Editing a minibinder against a MIR domain-containing protein

The target is a MIR domain-containing protein from Ecdysozoa, possibly a single domain of it. Its binding site combines an exposed strand, a hydrophobic patch and a rim of charged side chains.

Target sequence: MRLQAIIWMFSMFFCAQGRGTQHVTCGSVVKLLNPYYKVRLHSHDVKYGSGSGQQSVTGTPQQEDHNSNWLLKGPVKKTCPRGELIKCGQVVRLEHLPTKRNLHSHQFSSPLSDKQEISAFGEDGEGDSGDEWMVMCDGEEWGRDESIMLRHVDTEVYLGVTGQQYGRPIHGQNEVVGLTRSGVQARWQTMEGVFINPSEFSDDSRLFHDPSEL

Starting binder, 69 residues: DESILEKELVDSEVVGPFNFKVLLLTVARNYGVDENDPEFVEAHREAVARQLSGKGRRRELLELFLRRR

In silico complex, binder last:
């Protein structure tokens, strides 16, 4: 009885989730895990003391961290409607949900390794082309459990983790940088999040294109 | 509007430890609503409470989350 109940609950759980959440969509809010270093992409309102002086982006080993939530949205000049499947090769921005700044890079030196700095940039979701990242994945669409890479459009570096750790004031967090080579340091997997169901499974609402009409 | 909030709760899947504030911010950012508006916050709380009183798989996940906070 106990084993059968566990199997039944497990089967119901997969059926409920498997239909609308196998892929990543625009409007979803996700945490991104680097599986090799076991850190999630993190930011908070602590600015770099060097380089750009912009808000720091790091990797945190803490799973329950509100500062690891990133909103997926389209590039600067192109709307990606809520619920649209994100394709491999597609360009997106990642908005840091708590601070409304976008994952960003320019050719500044990172603090620990002198690689390309990664920062959170902008105000209230606004930024520039330095916020744009190409989703590098297999097949046609970004799978939720897939290990993917994020390639910076303007400079062609990969979002990655060096394994070097900060001291004060962000003690214990890992350095996140732009890497020129792909590999385990540049792999990211969606983990926790609010995954917006693909638009084909929701009401046929045009609200995604004009939210002012809500 | 309360119906839009209820649709968002049905039209999304929460994976992992659920956070009420994260869902509120997700909805606010997707619909361009001020996340600090007291009417929005209360409507969101009421929509979550109705989902918890209903029957279904999302209710079970929300209850587990609310007990862990």
């Amino acid at each position: 009885m106990r084993l059968q109940a566990i199997i039944w609950m497990f089967s119901m759980f997969f059926c409920a989730q498997g239909r609308g959440t196998q892929h990543v969509t625009c409007g979803s809010v996700v945490k991104l895990l680097n599986p090799y270093y076991k850190v999630r992409l993190h930011s908070h309102d602590v600015k770099y003391g060097s380089g750009s002086g912009q808000q720091s982006v790091t990797g945190t080993p803490q799973q329950e961290d509100h500062n690891s939530n990133w909103l997926l949205k389209g590039p600067v000049k192109k709307t990606c409607p809520r619920g649209e499947l994100i394709k491999c090769g597609q360009v997106v921005r990642l908005e840091h949900l708590p601070t409304k700044r976008n994952l960003h890079s320019h050719q500044f030196s990172s603090p620990l390794s002198d690689k390309q700095e990664i920062s959170a940039f902008g105000e209230d979701g606004e930024g520039d082309s330095g916020d744009e990242w190409m989703v590098m994945c297999d097949g046609e669409e970004w799978g939720r459990d897939e290990s993917i890479m994020l390639r910076h459009v303007d400079t062609e570096v990969y979002l990655g983790v060096t394994g070097q750790q900060y001291g004060r004031p962000i003690h214990g967090q890992n350095e996140v940088v732009g890497l020129t080579r792909s590999g385990v340091q540049a792999r990211w997997q969606t983990m926790e999040g609010v995954f917006i169901n693909p638009s084909e499974f929701s009401d046929d609402s045009r609200l995604f294109h004009d939210p002012s009409e809500l | 509007d309360e119906s839009i909030l209820e649709k968002e709760l049905v039209d999304s899947e929460v994976v992992g430890p659920f956070n009420f504030k994260v869902l509120l911010l997700t909805v606010a950012r997707n619909y361009g609503v001020d996340e600090n508006d007291p009417e929005f916050v209360e409507a969101h709380r009421e929509a979550v409470a109705r989902q918890l009183s209903g029957k279904g798989r999302r209710r079970e996940l929300l209850e587990l989350f609310l007990r862990r906070r």

The binder's first strand pairs with the target backbone at Gly193, Phe195 and Asn197. Its first helix lies across target Val29, Leu97 and Val194 and reaches target Arg82, Glu95 and Lys100. All structures and changes in binding here are computed, and none is confirmed by measurement. Each mutant is an edited binder compared with the reference, the best design so far.

1. If p.Val27Ile is tested, it should come out about level with the reference. Neither side chain at this first-helix position keeps a steady contact with the target, so the extra carbon apparently has little to act on. The starting design remains the reference.

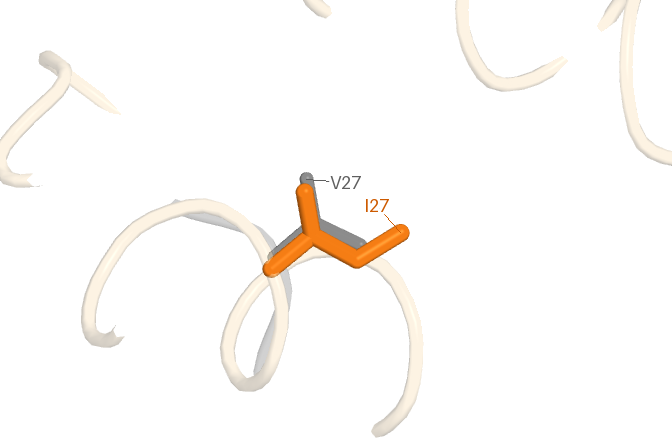
The p.Val27Ile edit, with the old side chain gray and the new one orange; target residues, blue in the close-ups, are too distant to appear here. Dashes in these pictures mark polar contacts in a single prediction; the discussion ignores those that don't recur across predictions.

2. Should the binder carry p.Val15Phe/p.Thr26Val/p.Tyr31Trp, its predicted affinity falls sharply. In the reference, binder Val15 rests against target Phe195, binder Thr26 against target Val29 and Val194, and binder Tyr31 against target Arg82. The mutant cannot be placed reliably. Larger rings may crowd the interface, but no single edit can be blamed.

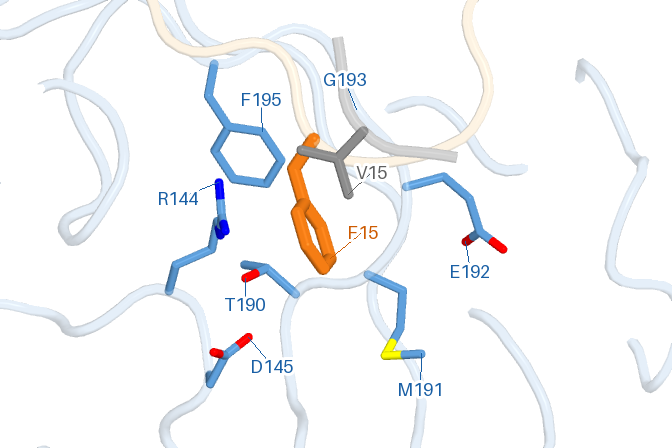
The p.Val15Phe edit laid onto the reference pose, near target Glu192, Gly193 and Phe195.

3. Applied to this binder, p.Asn30Thr is predicted to be detrimental to binding. Binder Asn30, on the first helix, hydrogen-bonds to the backbone of target Gly27 and touches target Arg82. Threonine keeps only the arginine contact, and the pose shifts. Its shorter side chain probably cannot reach the backbone as the amide does.

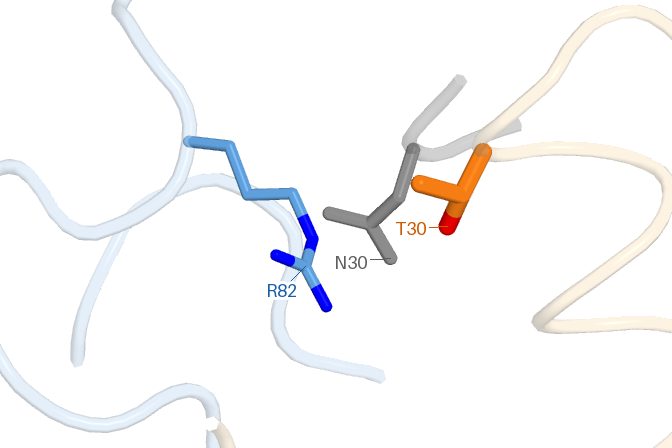
The p.Asn30Thr edit beside target Arg82, with the old binder laid onto the new pose.

4. My prediction is that p.Glu13Asp/p.Leu25Trp weakens binding. On the binder strand, Asp13 keeps the salt bridge to target Arg144 and the backbone pairing with target Phe195, but loses target Gln17 and Thr21. On the helix, binder Trp25 extends beyond target Leu97 to His66 and Pro98. Either the shortened acid or the bulky ring could be responsible.

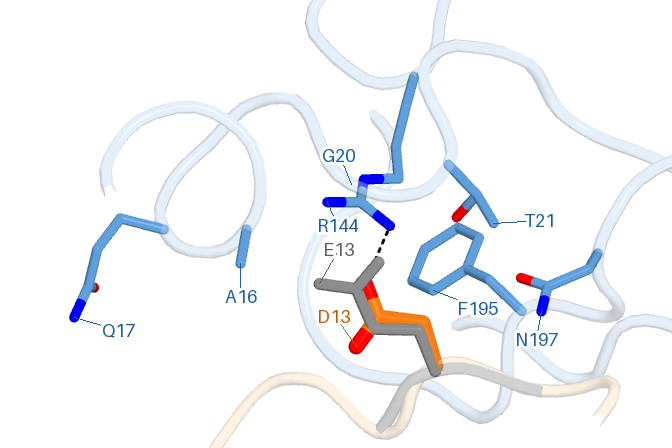
The p.Glu13Asp edit among target Gln17, Thr21, Arg144 and Phe195.

5. If p.Ile4Leu/p.Val15Ala/p.Thr26Val is tested, it should finish behind the reference. Binder loop position 4 has no steady target contact, and binder Ala15 and Val26 keep their predecessors' partners. As the pose shifts, however, binder Leu23 leaves target Val194 and binder Arg29 approaches the like charge of target Lys73. The helix may be seated less well.

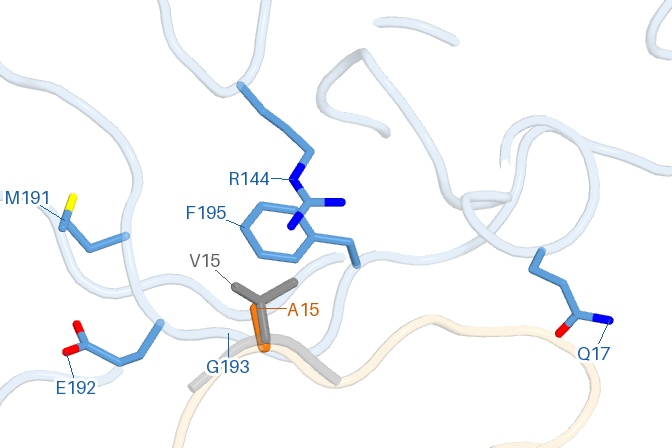
The p.Val15Ala edit near target Met191, Gly193 and Phe195.

6. Should the binder carry p.Val10Tyr/p.Asn19Thr/p.Tyr31Val, its affinity is expected to fall. Binder position 10 gives up a faint touch on target Asn197, loop position 19 its hydrogen bond to target His66, and helix position 31 its contact with target Arg82. An aromatic ring offers arginine a broad face that valine lacks, which may be part of the cost.

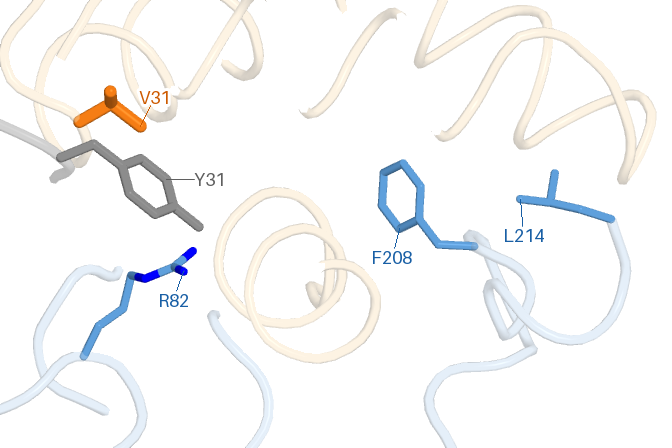
The p.Tyr31Val edit with target Arg82, Phe208 and Leu214.

7. Applied to this binder, p.Glu8Gln/p.Gly16Ile/p.Val22Leu is predicted to be severely detrimental to binding. In the reference, binder Glu8 forms a salt bridge with target Arg82, binder Gly16 grazes target Glu192, and binder Val22 meets target Asn69. No dependable pose emerges for the mutant. Lost charge, a stiffened loop and a crowded helix face are all possible causes.

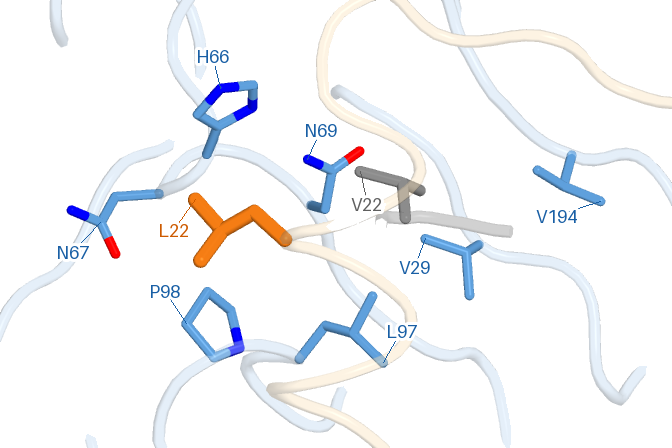
The p.Val22Leu edit laid onto the reference pose, near target His66, Asn69 and Leu97.

8. My prediction is that p.Leu61Arg strengthens binding. Binder Leu61, on the second strand, only brushes target Phe13, and arginine finds no lasting partner. The pose shifts, but the contacts do not explain the gain. The edit is carried forward in a new reference.

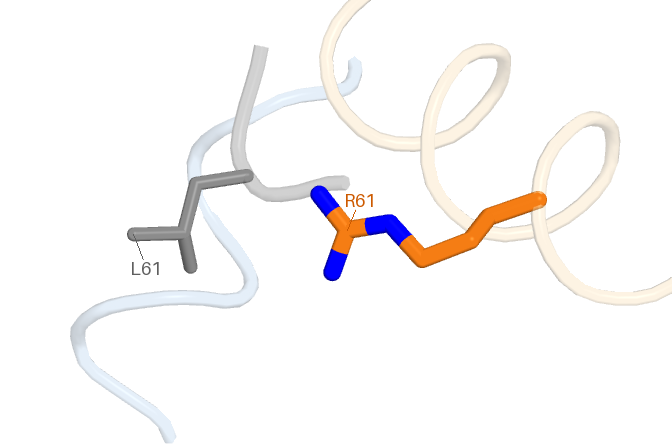
The p.Leu61Arg edit, with the old binder laid onto the new pose and no target residue close enough to draw.

9. If p.Val15Thr/p.Leu25Met is tested, it should come out far behind the reference. Binder Thr15 keeps the strand pairing and adds hydrogen bonds to the target backbone at Met191 and Gly193, while losing valine's contact with target Glu192. Binder Met25 touches target Pro98 as well as Leu97. The new bonds may not repay stripping water from a hydroxyl, though the flexible methionine could also contribute.

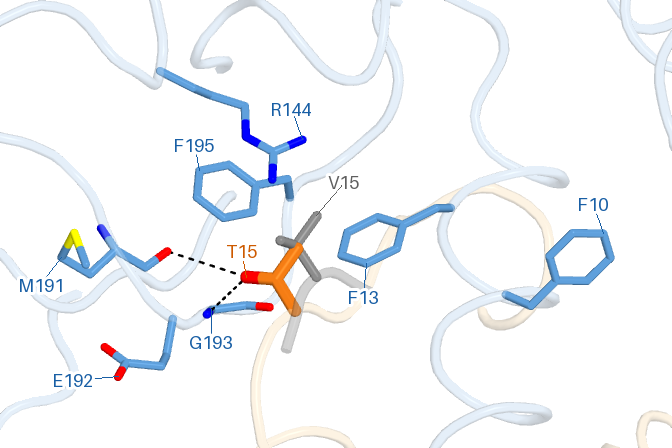
The p.Val15Thr edit with target Met191, Glu192, Gly193 and Phe195.

10. Should the binder carry p.Thr26Val alone, its modelled affinity drops steeply. Valine meets target Val29 and Val194 just as threonine does, but binder Val22 loses target Asn69 and binder Leu23 again loses target Val194. Swapping a hydroxyl for a methyl looks suitable for a hydrophobic patch, yet here it seems to unsettle the neighbouring helix turn.

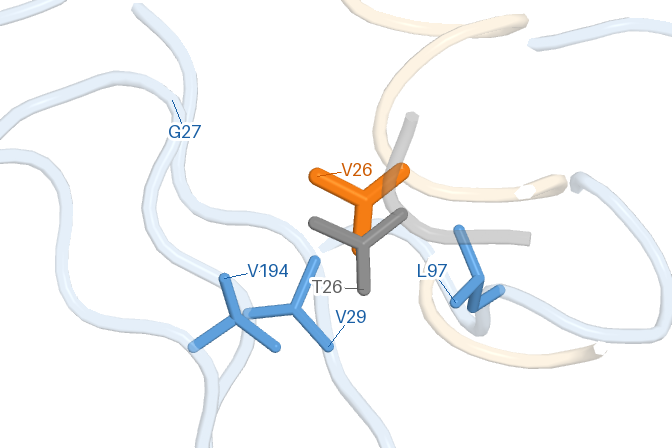
The p.Thr26Val edit facing target Gly27, Val29, Leu97 and Val194.

11. Applied to this binder, p.Gly16Asp/p.Phe20Tyr is predicted to harm binding greatly. The mutant has no trustworthy placement. Binder Gly16 lies beside target Glu192, so aspartate could bring repulsion or strain the loop. Binder Phe20 has no steady target contact, so any effect of tyrosine might act through the binder's fold.

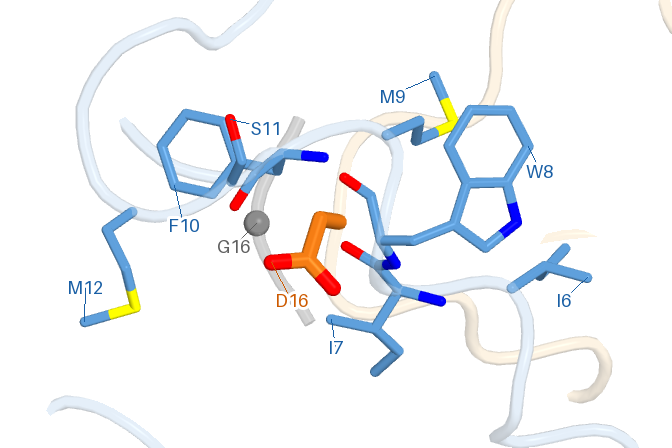
The p.Gly16Asp edit laid onto the reference pose, with target residues Ile6 through Met12.

12. I expect that p.Glu8Gln/p.Asn30Leu/p.Leu52Gln weakens binding substantially. Binder Gln8 loses the salt bridge to target Arg82, and the side chain of binder Leu30 cannot hydrogen-bond to target Gly27. Binder loop position 52 stays out of contact, and the pose is different. Losing the Gly27 bond echoes mutant 3, although its share of this result is unknown.

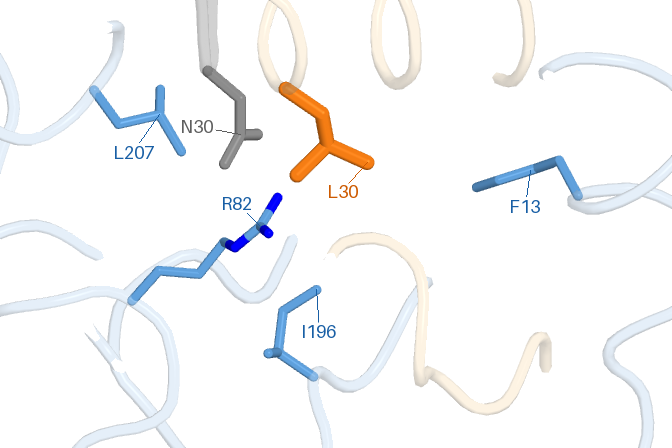
The p.Asn30Leu edit near target Arg82 and Ile196, with the old binder laid onto the new pose.

13. If p.Arg45Lys is tested, it should finish roughly even with the reference. This second-helix position keeps its positive charge and has no steady target partner either way. Binder Asn19 loses its hydrogen bond to target His66, which suggests that this bond matters little. The edit is not kept.

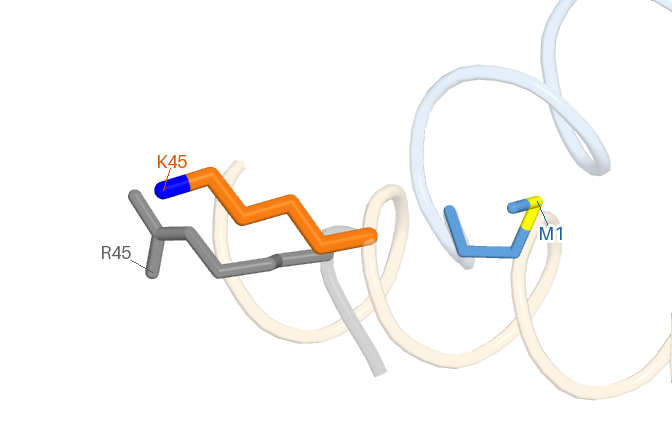
The p.Arg45Lys edit with target Met1.

14. Should the binder carry p.Ser12Val/p.Lys21Glu/p.Leu52Pro, its predicted affinity rises. Binder Ser12 touches only target Ile196, whereas valine, in a different pose, also reaches target Val194 and Phe195. Valine favors strands and suits this hydrophobic stretch. Binder positions 21 and 52 make no steady target contact, but indirect effects cannot be excluded. All three edits join the reference.

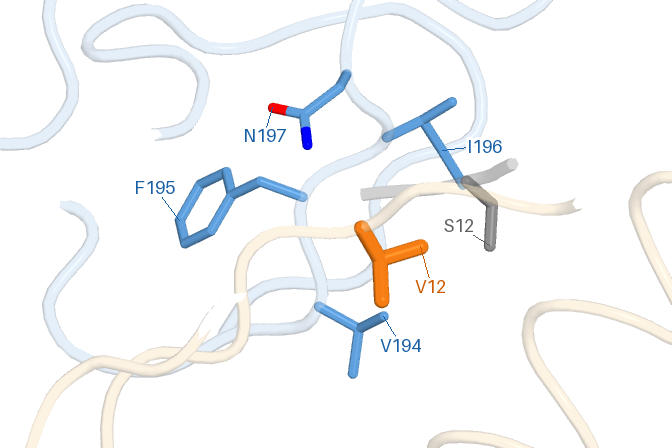
The p.Ser12Val edit along target Val194 through Asn197, with the old binder laid onto the new pose.

15. Applied to this binder, p.Val15Pro is predicted to be highly detrimental to binding. Binder Val15 pairs with the backbone of target Gly193 and leans on target Phe195, while the mutant yields no convincing complex. Proline lacks a backbone amide hydrogen and restricts the chain, so it probably disrupts the strand pairing.

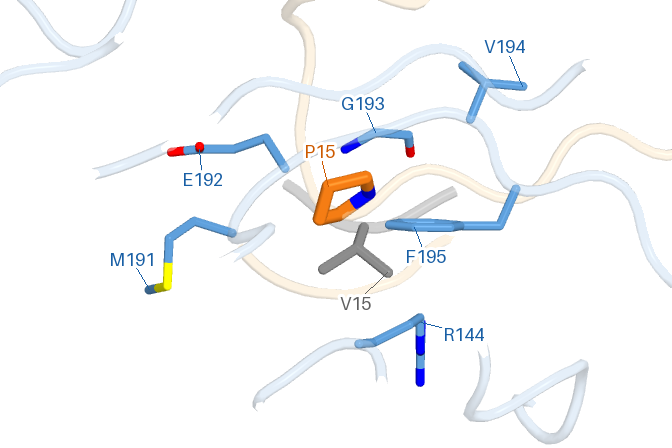
The p.Val15Pro edit laid onto the reference pose, near target Gly193, Val194 and Phe195.

16. My prediction is that p.Ala43Gln/p.Glu60Leu strengthens binding. Binder position 43, on the second helix, is out of contact before and after. On the second strand, binder Leu60 gives up glutamate's hydrogen bond to target Ser11, and elsewhere binder Arg29 loses target Leu97. These losses leave the improvement unexplained. Both edits pass into the reference.

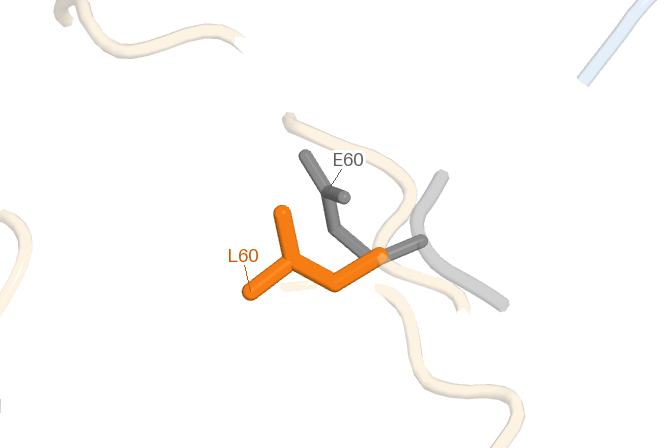
The p.Glu60Leu edit, with the old binder laid onto the new pose and no target residue within drawing range.

17. If p.Gly16Ala/p.Pro17Glu/p.Arg61Leu is tested, it should land far behind the reference. Binder Ala16 settles against target Glu192, and binder Glu17 trades proline's contact with target Glu64 for a salt bridge to target Lys31. The glycine and proline may be needed to shape the turn from strand to helix. However, this mutant also reverses the favorable edit of mutant 8, so the loop cannot take all the blame with certainty.

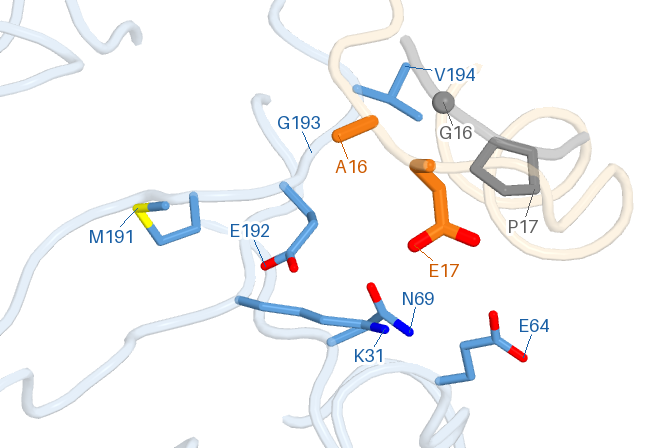
The p.Gly16Ala/p.Pro17Glu edits near target Lys31, Glu64 and Glu192.

The best design overall is mutant 16, which carries p.Ser12Val/p.Lys21Glu/p.Ala43Gln/p.Leu52Pro/p.Glu60Leu/p.Leu61Arg. It is predicted to bind far better than the starting binder, and its interface is modelled with confidence.

Final sequence: DESILEKELVDVEVVGPFNFEVLLLTVARNYGVDENDPEFVEQHREAVARQPSGKGRRRLRLELFLRRR

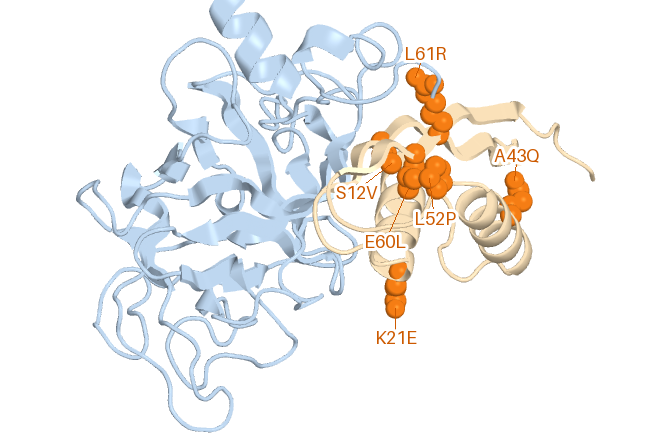
The whole final complex, with the target pale blue, the binder pale orange and the side chains that differ from the start as orange spheres.

The predictions favor a binder whose Asp11, Glu13 and Val15 pair with the target backbone at Asn197, Phe195 and Gly193, respectively. Along that binder strand, they favor glutamate at 13 beside target Arg144 and a compact, branched hydrophobe at 15, where every mutant replacing valine fares worse. Valine at binder position 12 suits target Val194 and Ile196, although it arrives with other edits. The other retained edits make no steady target contact, so positions outside the interface also deserve exploration.

On the binder helix, the favored face sets Val22 against target Asn69, and Leu23, Leu25 and Thr26 over the patch formed by target Val29, Leu97 and Val194. Single edits support threonine over valine at binder position 26, and asparagine over threonine at 30, where the amide reaches the backbone of target Gly27. At the rim, binder Tyr31 meets target Arg82, while binder Arg29 and Glu35 form salt bridges with target Glu95 and Lys100, respectively.

The predictions argue against proline at binder position 15 and, less certainly because those edits come in groups, against replacing binder Gly16 or Pro17 or removing the charge of binder Glu8. An added contact is not enough reason to keep an edit, since several mutants gain hydrogen bonds, surface contact or a salt bridge and are still predicted to bind more weakly.